Side-chain substitutions in a minibinder against a bacterial HTH-type transcriptional regulator

The target, a bacterial helix-turn-helix (HTH) transcriptional regulator or one domain of it, has the sequence: MTYESALTALGDPTRRKIFEALWSAPSTVSDLAKGQSVSRPAVSQHLKVLEAANMVSVTPQGRSRLYAVRPEGLDGLRSYIDRFWGDVLGAYGAEVRRRTLKH

The starting design is a minibinder of 88 residues: PSDEEVEEFIERQRKRVDELAEKKKKGEISPEELEKETLSIVREILNSIDRVFDLAKEGRGAPSFADQIFRLFELLAELFPRIAKLLA

Structure prediction before any mutation:
């Protein structure tokens, strides 16, 4: 579930750029909006999607909210890709071995 | 890797699958060689994804590293059904 949510969360190009910016440094909505030339409401909506996918966290910083990538932000996606394609490659490799031995 | 290197890699893998499809159509490749080459393509894409993850975690990734990962995943999703059809 979480892994599928992370893949869907990175389906939007603007949301990917926001995630990349946060990977570089924790940021506020205002900083991200300025840096990405995207409205503050749009940035806030993208952040809600990333937060729901457990890819970012938010902490108070004075009057502002500071967003940062969770330490496990990309690990879930990486694990999903590794498991999914590892299983596919495993089945694929077994079929190739079967055919090779048969000759 | 740079964005340009990733795009070149993507086009190269597409071309490899196109060429394998033509070879199969012409009877110019054995089933064993076809399976070996298609496995190599999938492994190279997965290795490229891993490298982008590794560089990003080391703080040495491109600014667009998440876009690179997504594009490489899209490439894998694009090519795998074509590869499966070739092996059928």
């Amino acid at each position: 579930m979480t892994y599928e949510s992370a893949l869907t969360a990175l389906g939007d190009p603007t949301r990917r750029k926001i995630f990349e910016a946060l990977w570089s440094a924790p940021s506020t909505v205002s900083d991200l909006a300025k840096g990405q030339s995207v409205s503050r409401p749009a940035v806030s909506q993208h952040l809600k999607v990333l937060e729901a996918a457990n890819m970012v966290s938010v902490t108070p910083q004075g009057r502002s909210r500071l967003y940062a990538v969770r330490p496990e932000g990309l690990d879930g996606l990486r694990s999903y890709i590794d498991r999914f394609w590892g299983d596919v490659l495993g089945a694929y490799g077994a079929e190739v071995r079967r055919r090779t031995l048969k000759h | 890797p740079s964005d340009e290197e990733v795009e070149e890699f993507i086009e190269r893998q597409r071309k490899r699958v196109d060429e394998l499809a033509e070879k199969k159509k012409k009877g110019e490749i054995s089933p064993e060689e076809l399976e070996k080459e298609t496995l190599s393509i999938v492994r190279e894409i997965l290795n490229s994804i891993d490298r982008v993850f590794d560089l990003a975690k080391e703080g040495r990734g491109a600014p667009s590293f998440a876009d690179q990962i997504f594009r490489l995943f899209e490439l894998l999703a694009e090519l795998f059904p074509r590869i499966a059809k070739l092996l059928a």

The site is a helical surface of the target, on which hydrophobic residues such as Leu74, Leu77, Ile81, Trp85 and Tyr92 lie alongside the charged Arg16, Glu20, Arg78 and Asp82. The binder meets it with its second and third helices. Each design below alters the binder and is compared with the best design so far, from which it is made. All structures are computed predictions, and all effects are calculated at their interfaces rather than measured.

The first design combines Leu46Phe and Phe53Lys in helix 2 and is far less likely to bind, by the model. Originally, Leu46 rests on target Trp85 and Leu89, and Phe53 on target Leu74, Leu77, Arg78 and Ile81. The variant cannot be placed reliably. A lysine would plausibly be costly among nonpolar groups and beside an arginine, but the two substitutions are not separated.

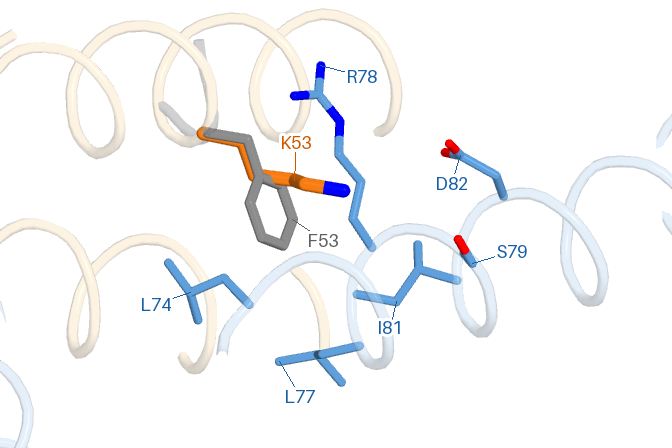
Phe53Lys laid onto the earlier pose, with the old side chain gray, the new one orange, and target Leu74, Leu77, Arg78, Ser79, Ile81 and Asp82 blue. Throughout, dashed lines are the polar contacts of just the one model drawn; the text counts only contacts that most of the models share.

Phe53Leu with Phe70Asp is predicted to be very harmful, and again the binder's position is uncertain. Leucine keeps position 53 hydrophobic but offers less surface. Aspartate replaces a helix 3 ring that covers target Leu10, Gly11 and Arg16 with a short, charged group. Lost nonpolar packing at either position could account for the result.

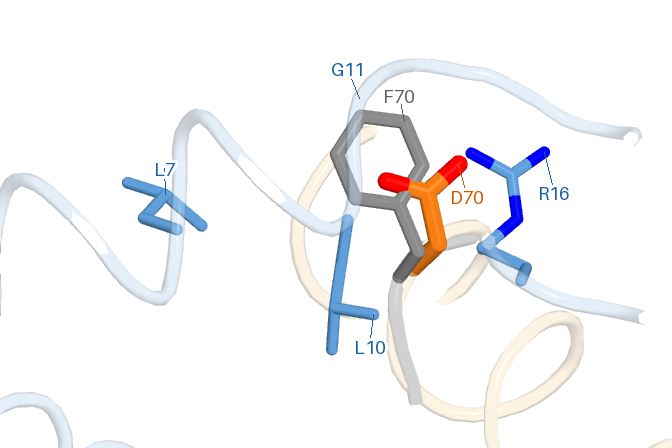
Phe70Asp laid onto the earlier pose, beside target Leu7, Leu10, Gly11 and Arg16.

Pro63Trp, in the loop before helix 3, is computed to be strongly unfavorable. The proline only grazes target Glu20 and the variant has no dependable bound arrangement, so contacts do not explain the loss. Proline may shape the loop, or the bulky indole may lack room.

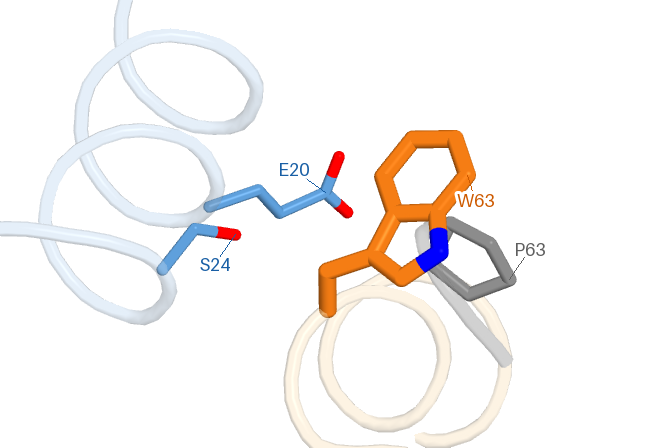
Pro63Trp with target Glu20 and Ser24.

With Ala66Val and Ala84Leu, both in helix 3, the modelled interface improves greatly. Val66 keeps alanine's packing and backbone hydrogen bond with target Glu20 and also reaches target Arg16 and Phe19. Leu84 just brushes target Tyr92, where alanine had no stable contact. Elsewhere, binder Phe70 gains target Leu77, while binder Phe65 loses its hydrogen bond to target Glu20 and binder Phe73 leaves target Leu7. The contacts suggest that valine fills spare space, although neither substitution is tested alone. Both are carried forward.

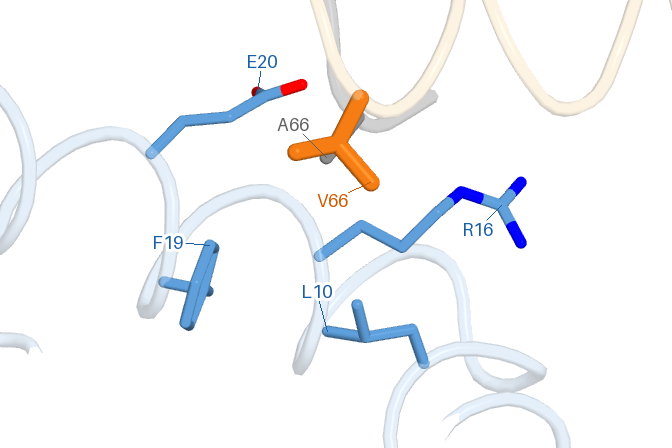
Ala66Val with target Leu10, Arg16, Phe19 and Glu20.

Asp67Arg makes the design much less likely to bind, according to the model. This helix 3 aspartate forms a salt bridge with target Arg16 and a backbone hydrogen bond with target Glu20. No trustworthy placement emerges with arginine, probably because it brings a long, positive side chain up against another.

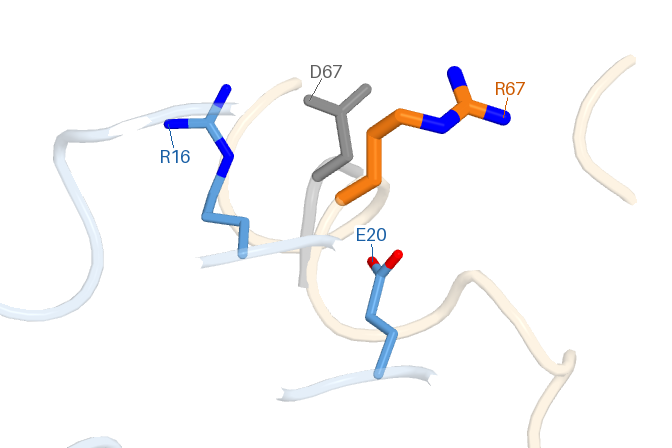
Asp67Arg with target Arg16 and Glu20.

On substituting Phe65Leu, the modelled interface deteriorates sharply. The phenylalanine, early in helix 3, lies against target Glu20, Trp23 and Leu74, whereas leucine holds no lasting contact. Binder Gly61 and Pro63 now engage target Trp23, and binder Ala56 loses its hydrogen bond to it. Hydrophobic character alone seems insufficient without the ring's reach and flat face.

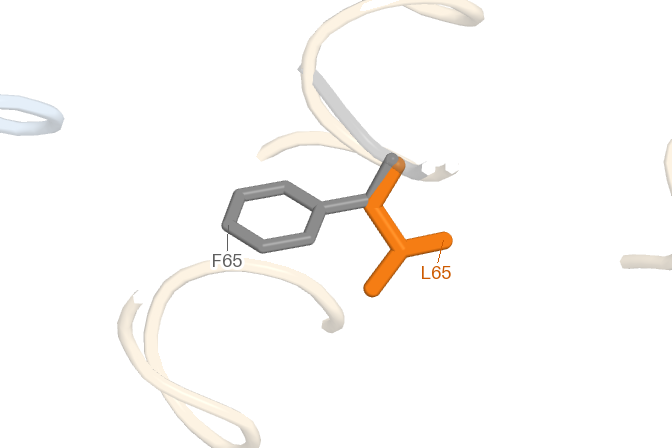
Phe65Leu with the old binder laid onto the new pose and no target residue near enough to draw.

Pro31Gln and Leu46Trp, both in helix 2, are together predicted to be harmful. Gln31 leans on target Arg99, which proline scarcely reached, and Trp46 keeps target Trp85 while exchanging Leu89 for Ile81. Despite some added packing elsewhere, binder Asp50 loses its backbone hydrogen bond to target Arg78 and binder Phe70 leaves target Gly11. The large indole may displace its neighbors, though either substitution could be responsible.

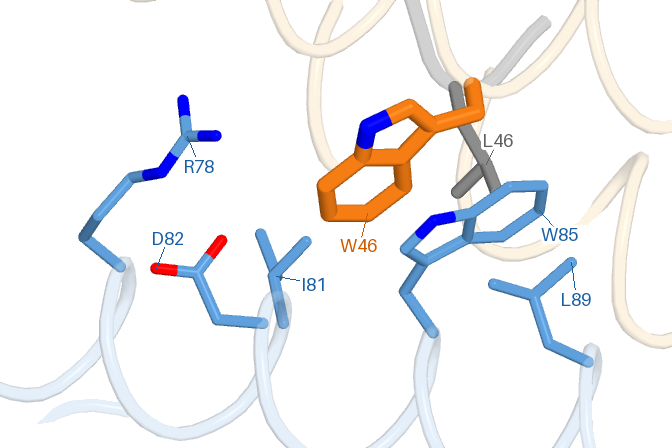
Leu46Trp with target Arg78, Ile81, Asp82, Trp85 and Leu89.

Leu46Lys is computed to be favorable. Lysine gives up leucine's contact with target Leu89 but still lies along target Trp85, and it adds packing and a salt bridge with target Asp82. It appears to suit this boundary between nonpolar and acidic surface, offering methylene groups to the ring and a positive tip to the carboxylate. Lys46 joins the best design so far.

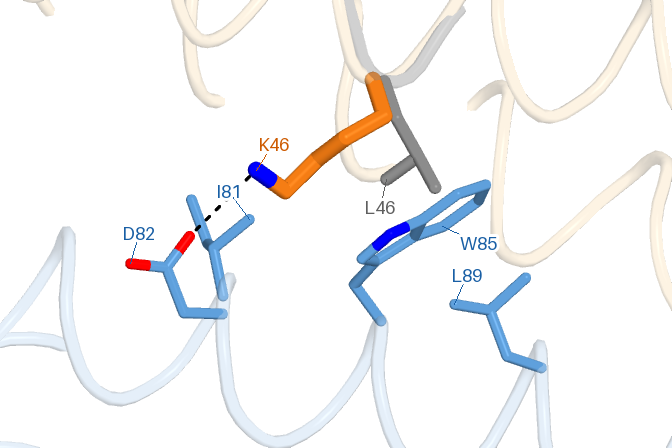
Leu46Lys with target Ile81, Asp82, Trp85 and Leu89.

A design carrying Arg43Lys and Phe70Arg is, by the model, far less likely to bind. Position 43 in helix 2 only skims target Trp85 with either side chain. Phe70, however, spans target Leu7, Leu10, Gly11, Arg16 and Leu77, and arginine retains only Arg16, whose charge it shares. Lost packing and repulsion at position 70 are the likelier cause, although the pair does not isolate them.

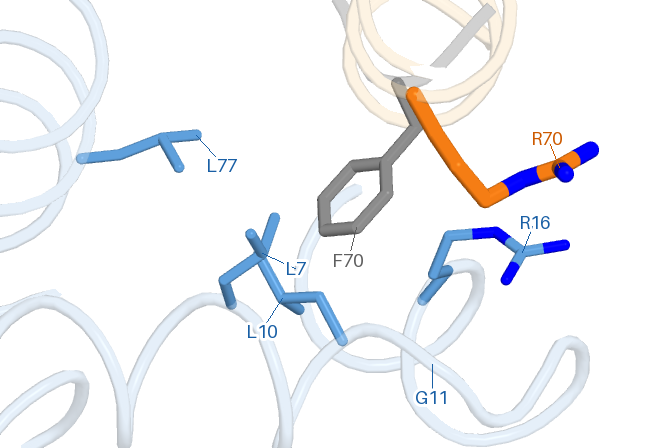
Phe70Arg with target Leu7, Leu10, Gly11, Arg16 and Leu77.

Leu39Ile is predicted to be harmless but no real help. Both isomers sit against target Tyr92 from helix 2, presumably presenting similar nonpolar surface to its ring. New contacts from binder Leu87 to target Glu95 and Arg99 bring no clear benefit, and Leu39 is retained.

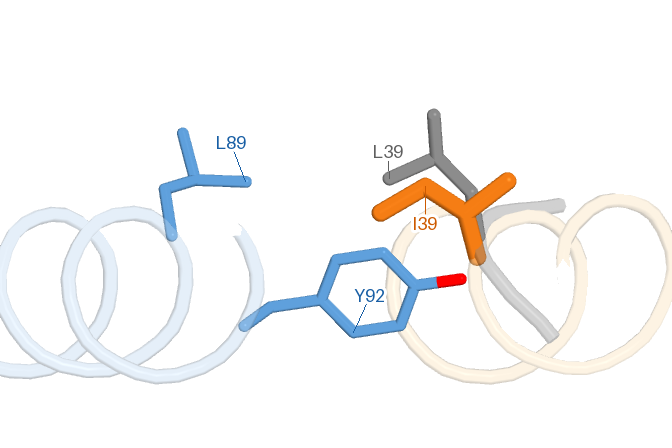
Leu39Ile with target Leu89 and Tyr92.

Phe65Trp causes a large deterioration of the modelled interface. Tryptophan keeps target Trp23 and Leu74, loses Glu20 and gains Phe19 and Leu77, so its own contacts hardly explain the result. The salt bridge from binder Lys46 to target Asp82 disappears, which suggests that accommodating the larger ring shifts the binder.

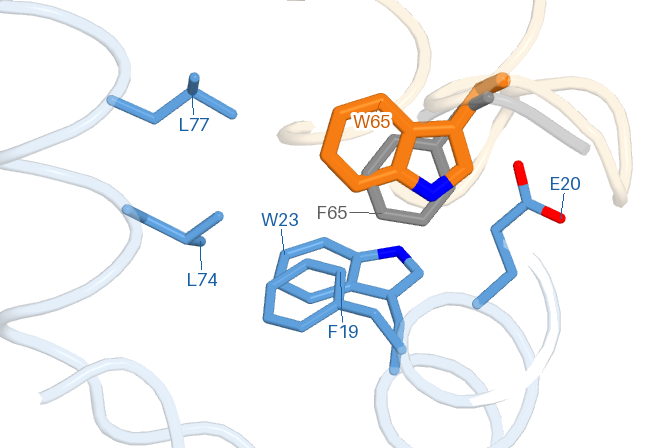
Phe65Trp with target Phe19, Glu20, Trp23, Leu74 and Leu77.

The pairing of Leu39Asn and Phe65Lys is computed to be highly unfavorable. Asn39 stays against target Tyr92 and adds a backbone hydrogen bond to it, but Lys65 maintains none of the phenylalanine's contacts. Binder Lys46 also loses its salt bridge, and binder Ile49 parts from target Ile81. The vacancy at position 65 resembles that left by leucine, though a contribution from Asn39 cannot be excluded.

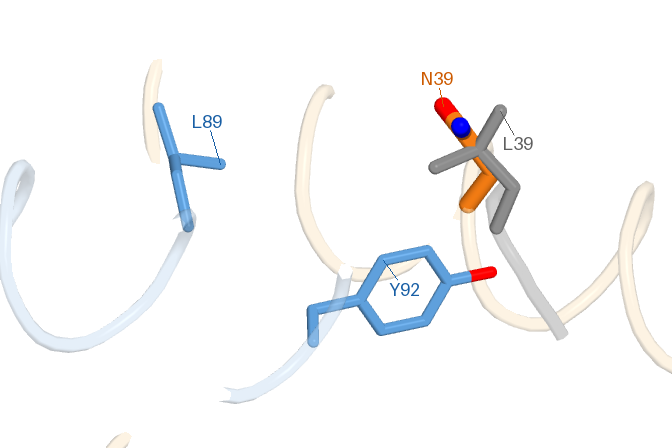
Leu39Asn with target Leu89 and Tyr92.

Phe70Asp, now made alone, is predicted to do great harm. Aspartate forms a salt bridge with target Arg16 but abandons target Leu7, Leu10, Gly11 and Leu77, and the bridge from binder Lys46 is lost as well. Even a complementary charge seems unable to repay the loss of a ring covering this nonpolar patch.

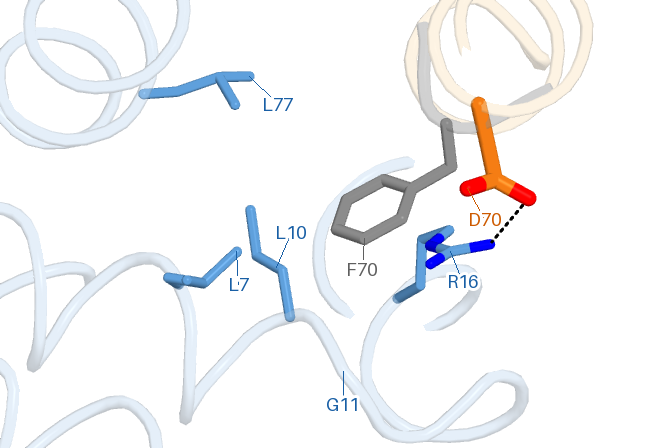
Phe70Asp with target Leu7, Leu10, Gly11, Arg16 and Leu77.

With Asp67Ser, the modelled interface is about as good as before. Serine keeps the backbone hydrogen bond to target Glu20 and forgoes the salt bridge to target Arg16. That bridge therefore appears dispensable, and the earlier penalty for arginine more likely reflects added positive charge or bulk. Asp67 stays.

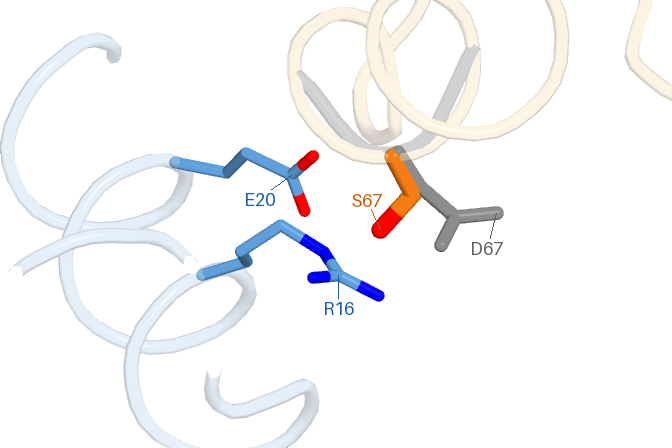
Asp67Ser with target Arg16 and Glu20.

Leu87Phe, at the end of helix 3, lowers the modelled likelihood of binding. Leucine rests on target Tyr92, whereas phenylalanine moves to target Val96 and Arg99. Binder Glu35 loses its packing and salt bridge with that arginine, and binder Phe80 leaves target Ala91. The ring may be intruding on a useful charge pair.

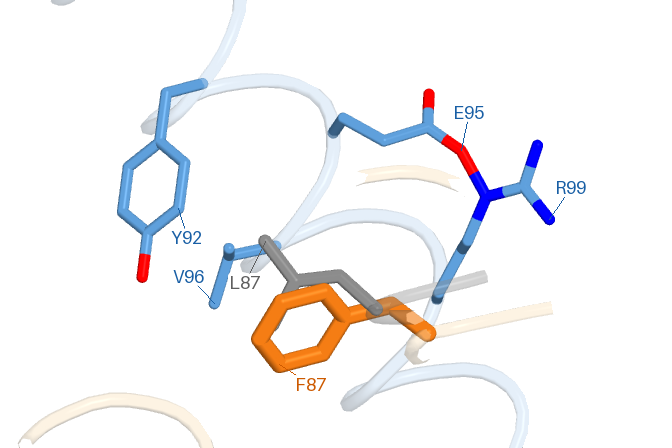
Leu87Phe with target Tyr92, Glu95, Val96 and Arg99.

Val42Leu is predicted to be helpful. From helix 2, valine touches only target Trp85, while leucine reaches both Trp85 and Tyr92. The longer aliphatic side chain probably fills space between these aromatic residues without disturbing other contacts. The substitution is kept.

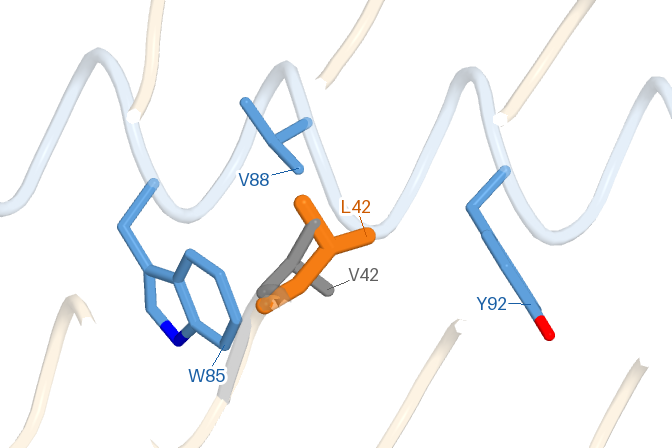
Val42Leu with target Trp85, Val88 and Tyr92.

When Lys46Val and Phe65Val are made together, the modelled interface deteriorates severely. Val46 retains target Trp85 but loses Ile81 and the salt bridge with Asp82. Val65 retains target Trp23 but loses Glu20 and Leu74. Valine appears too short at both positions, although their shares of the loss are unknown.

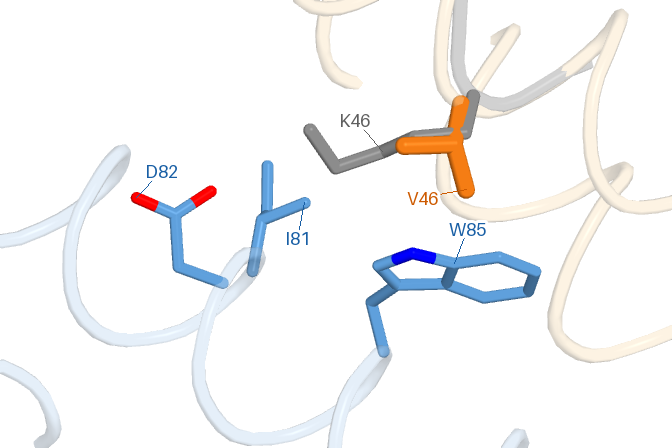
Lys46Val with target Ile81, Asp82 and Trp85.

The best design overall carries Val42Leu, Leu46Lys, Ala66Val and Ala84Leu. Its interface is confidently predicted, and by the model it is far more likely to bind than the starting design.

Its sequence is: PSDEEVEEFIERQRKRVDELAEKKKKGEISPEELEKETLSILREIKNSIDRVFDLAKEGRGAPSFVDQIFRLFELLAELFPRILKLLA

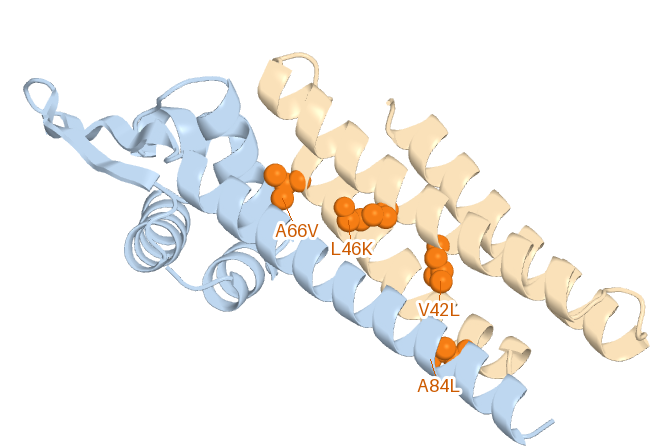
The final complex, with the target pale blue, the binder pale orange and the side chains that differ from the start as orange spheres.

Against this target, the predictions favor an interface carried by phenylalanines. Binder Phe65 sits against target Trp23 and Leu74, where both a smaller and a larger hydrophobic side chain fare much worse, and binder Phe70 covers the patch around target Leu10, Gly11 and Leu77. Binder Phe53, on target Leu74, Leu77 and Ile81, also appears worth keeping, although it is changed only in paired substitutions.

Around these rings, the predictions favor modest extensions of aliphatic packing: leucine at binder position 42, between target Trp85 and Tyr92, and valine at binder position 66 together with leucine at 84. Binder position 46 is best served by lysine, which can both lie along target Trp85 and pair with target Asp82. In the binder, position 39 accepts leucine or isoleucine, and position 67 aspartate or serine. The predictions argue against charges in place of the central phenylalanines, arginine facing target Arg16, tryptophan in place of binder Pro63 and phenylalanine in place of binder Leu87.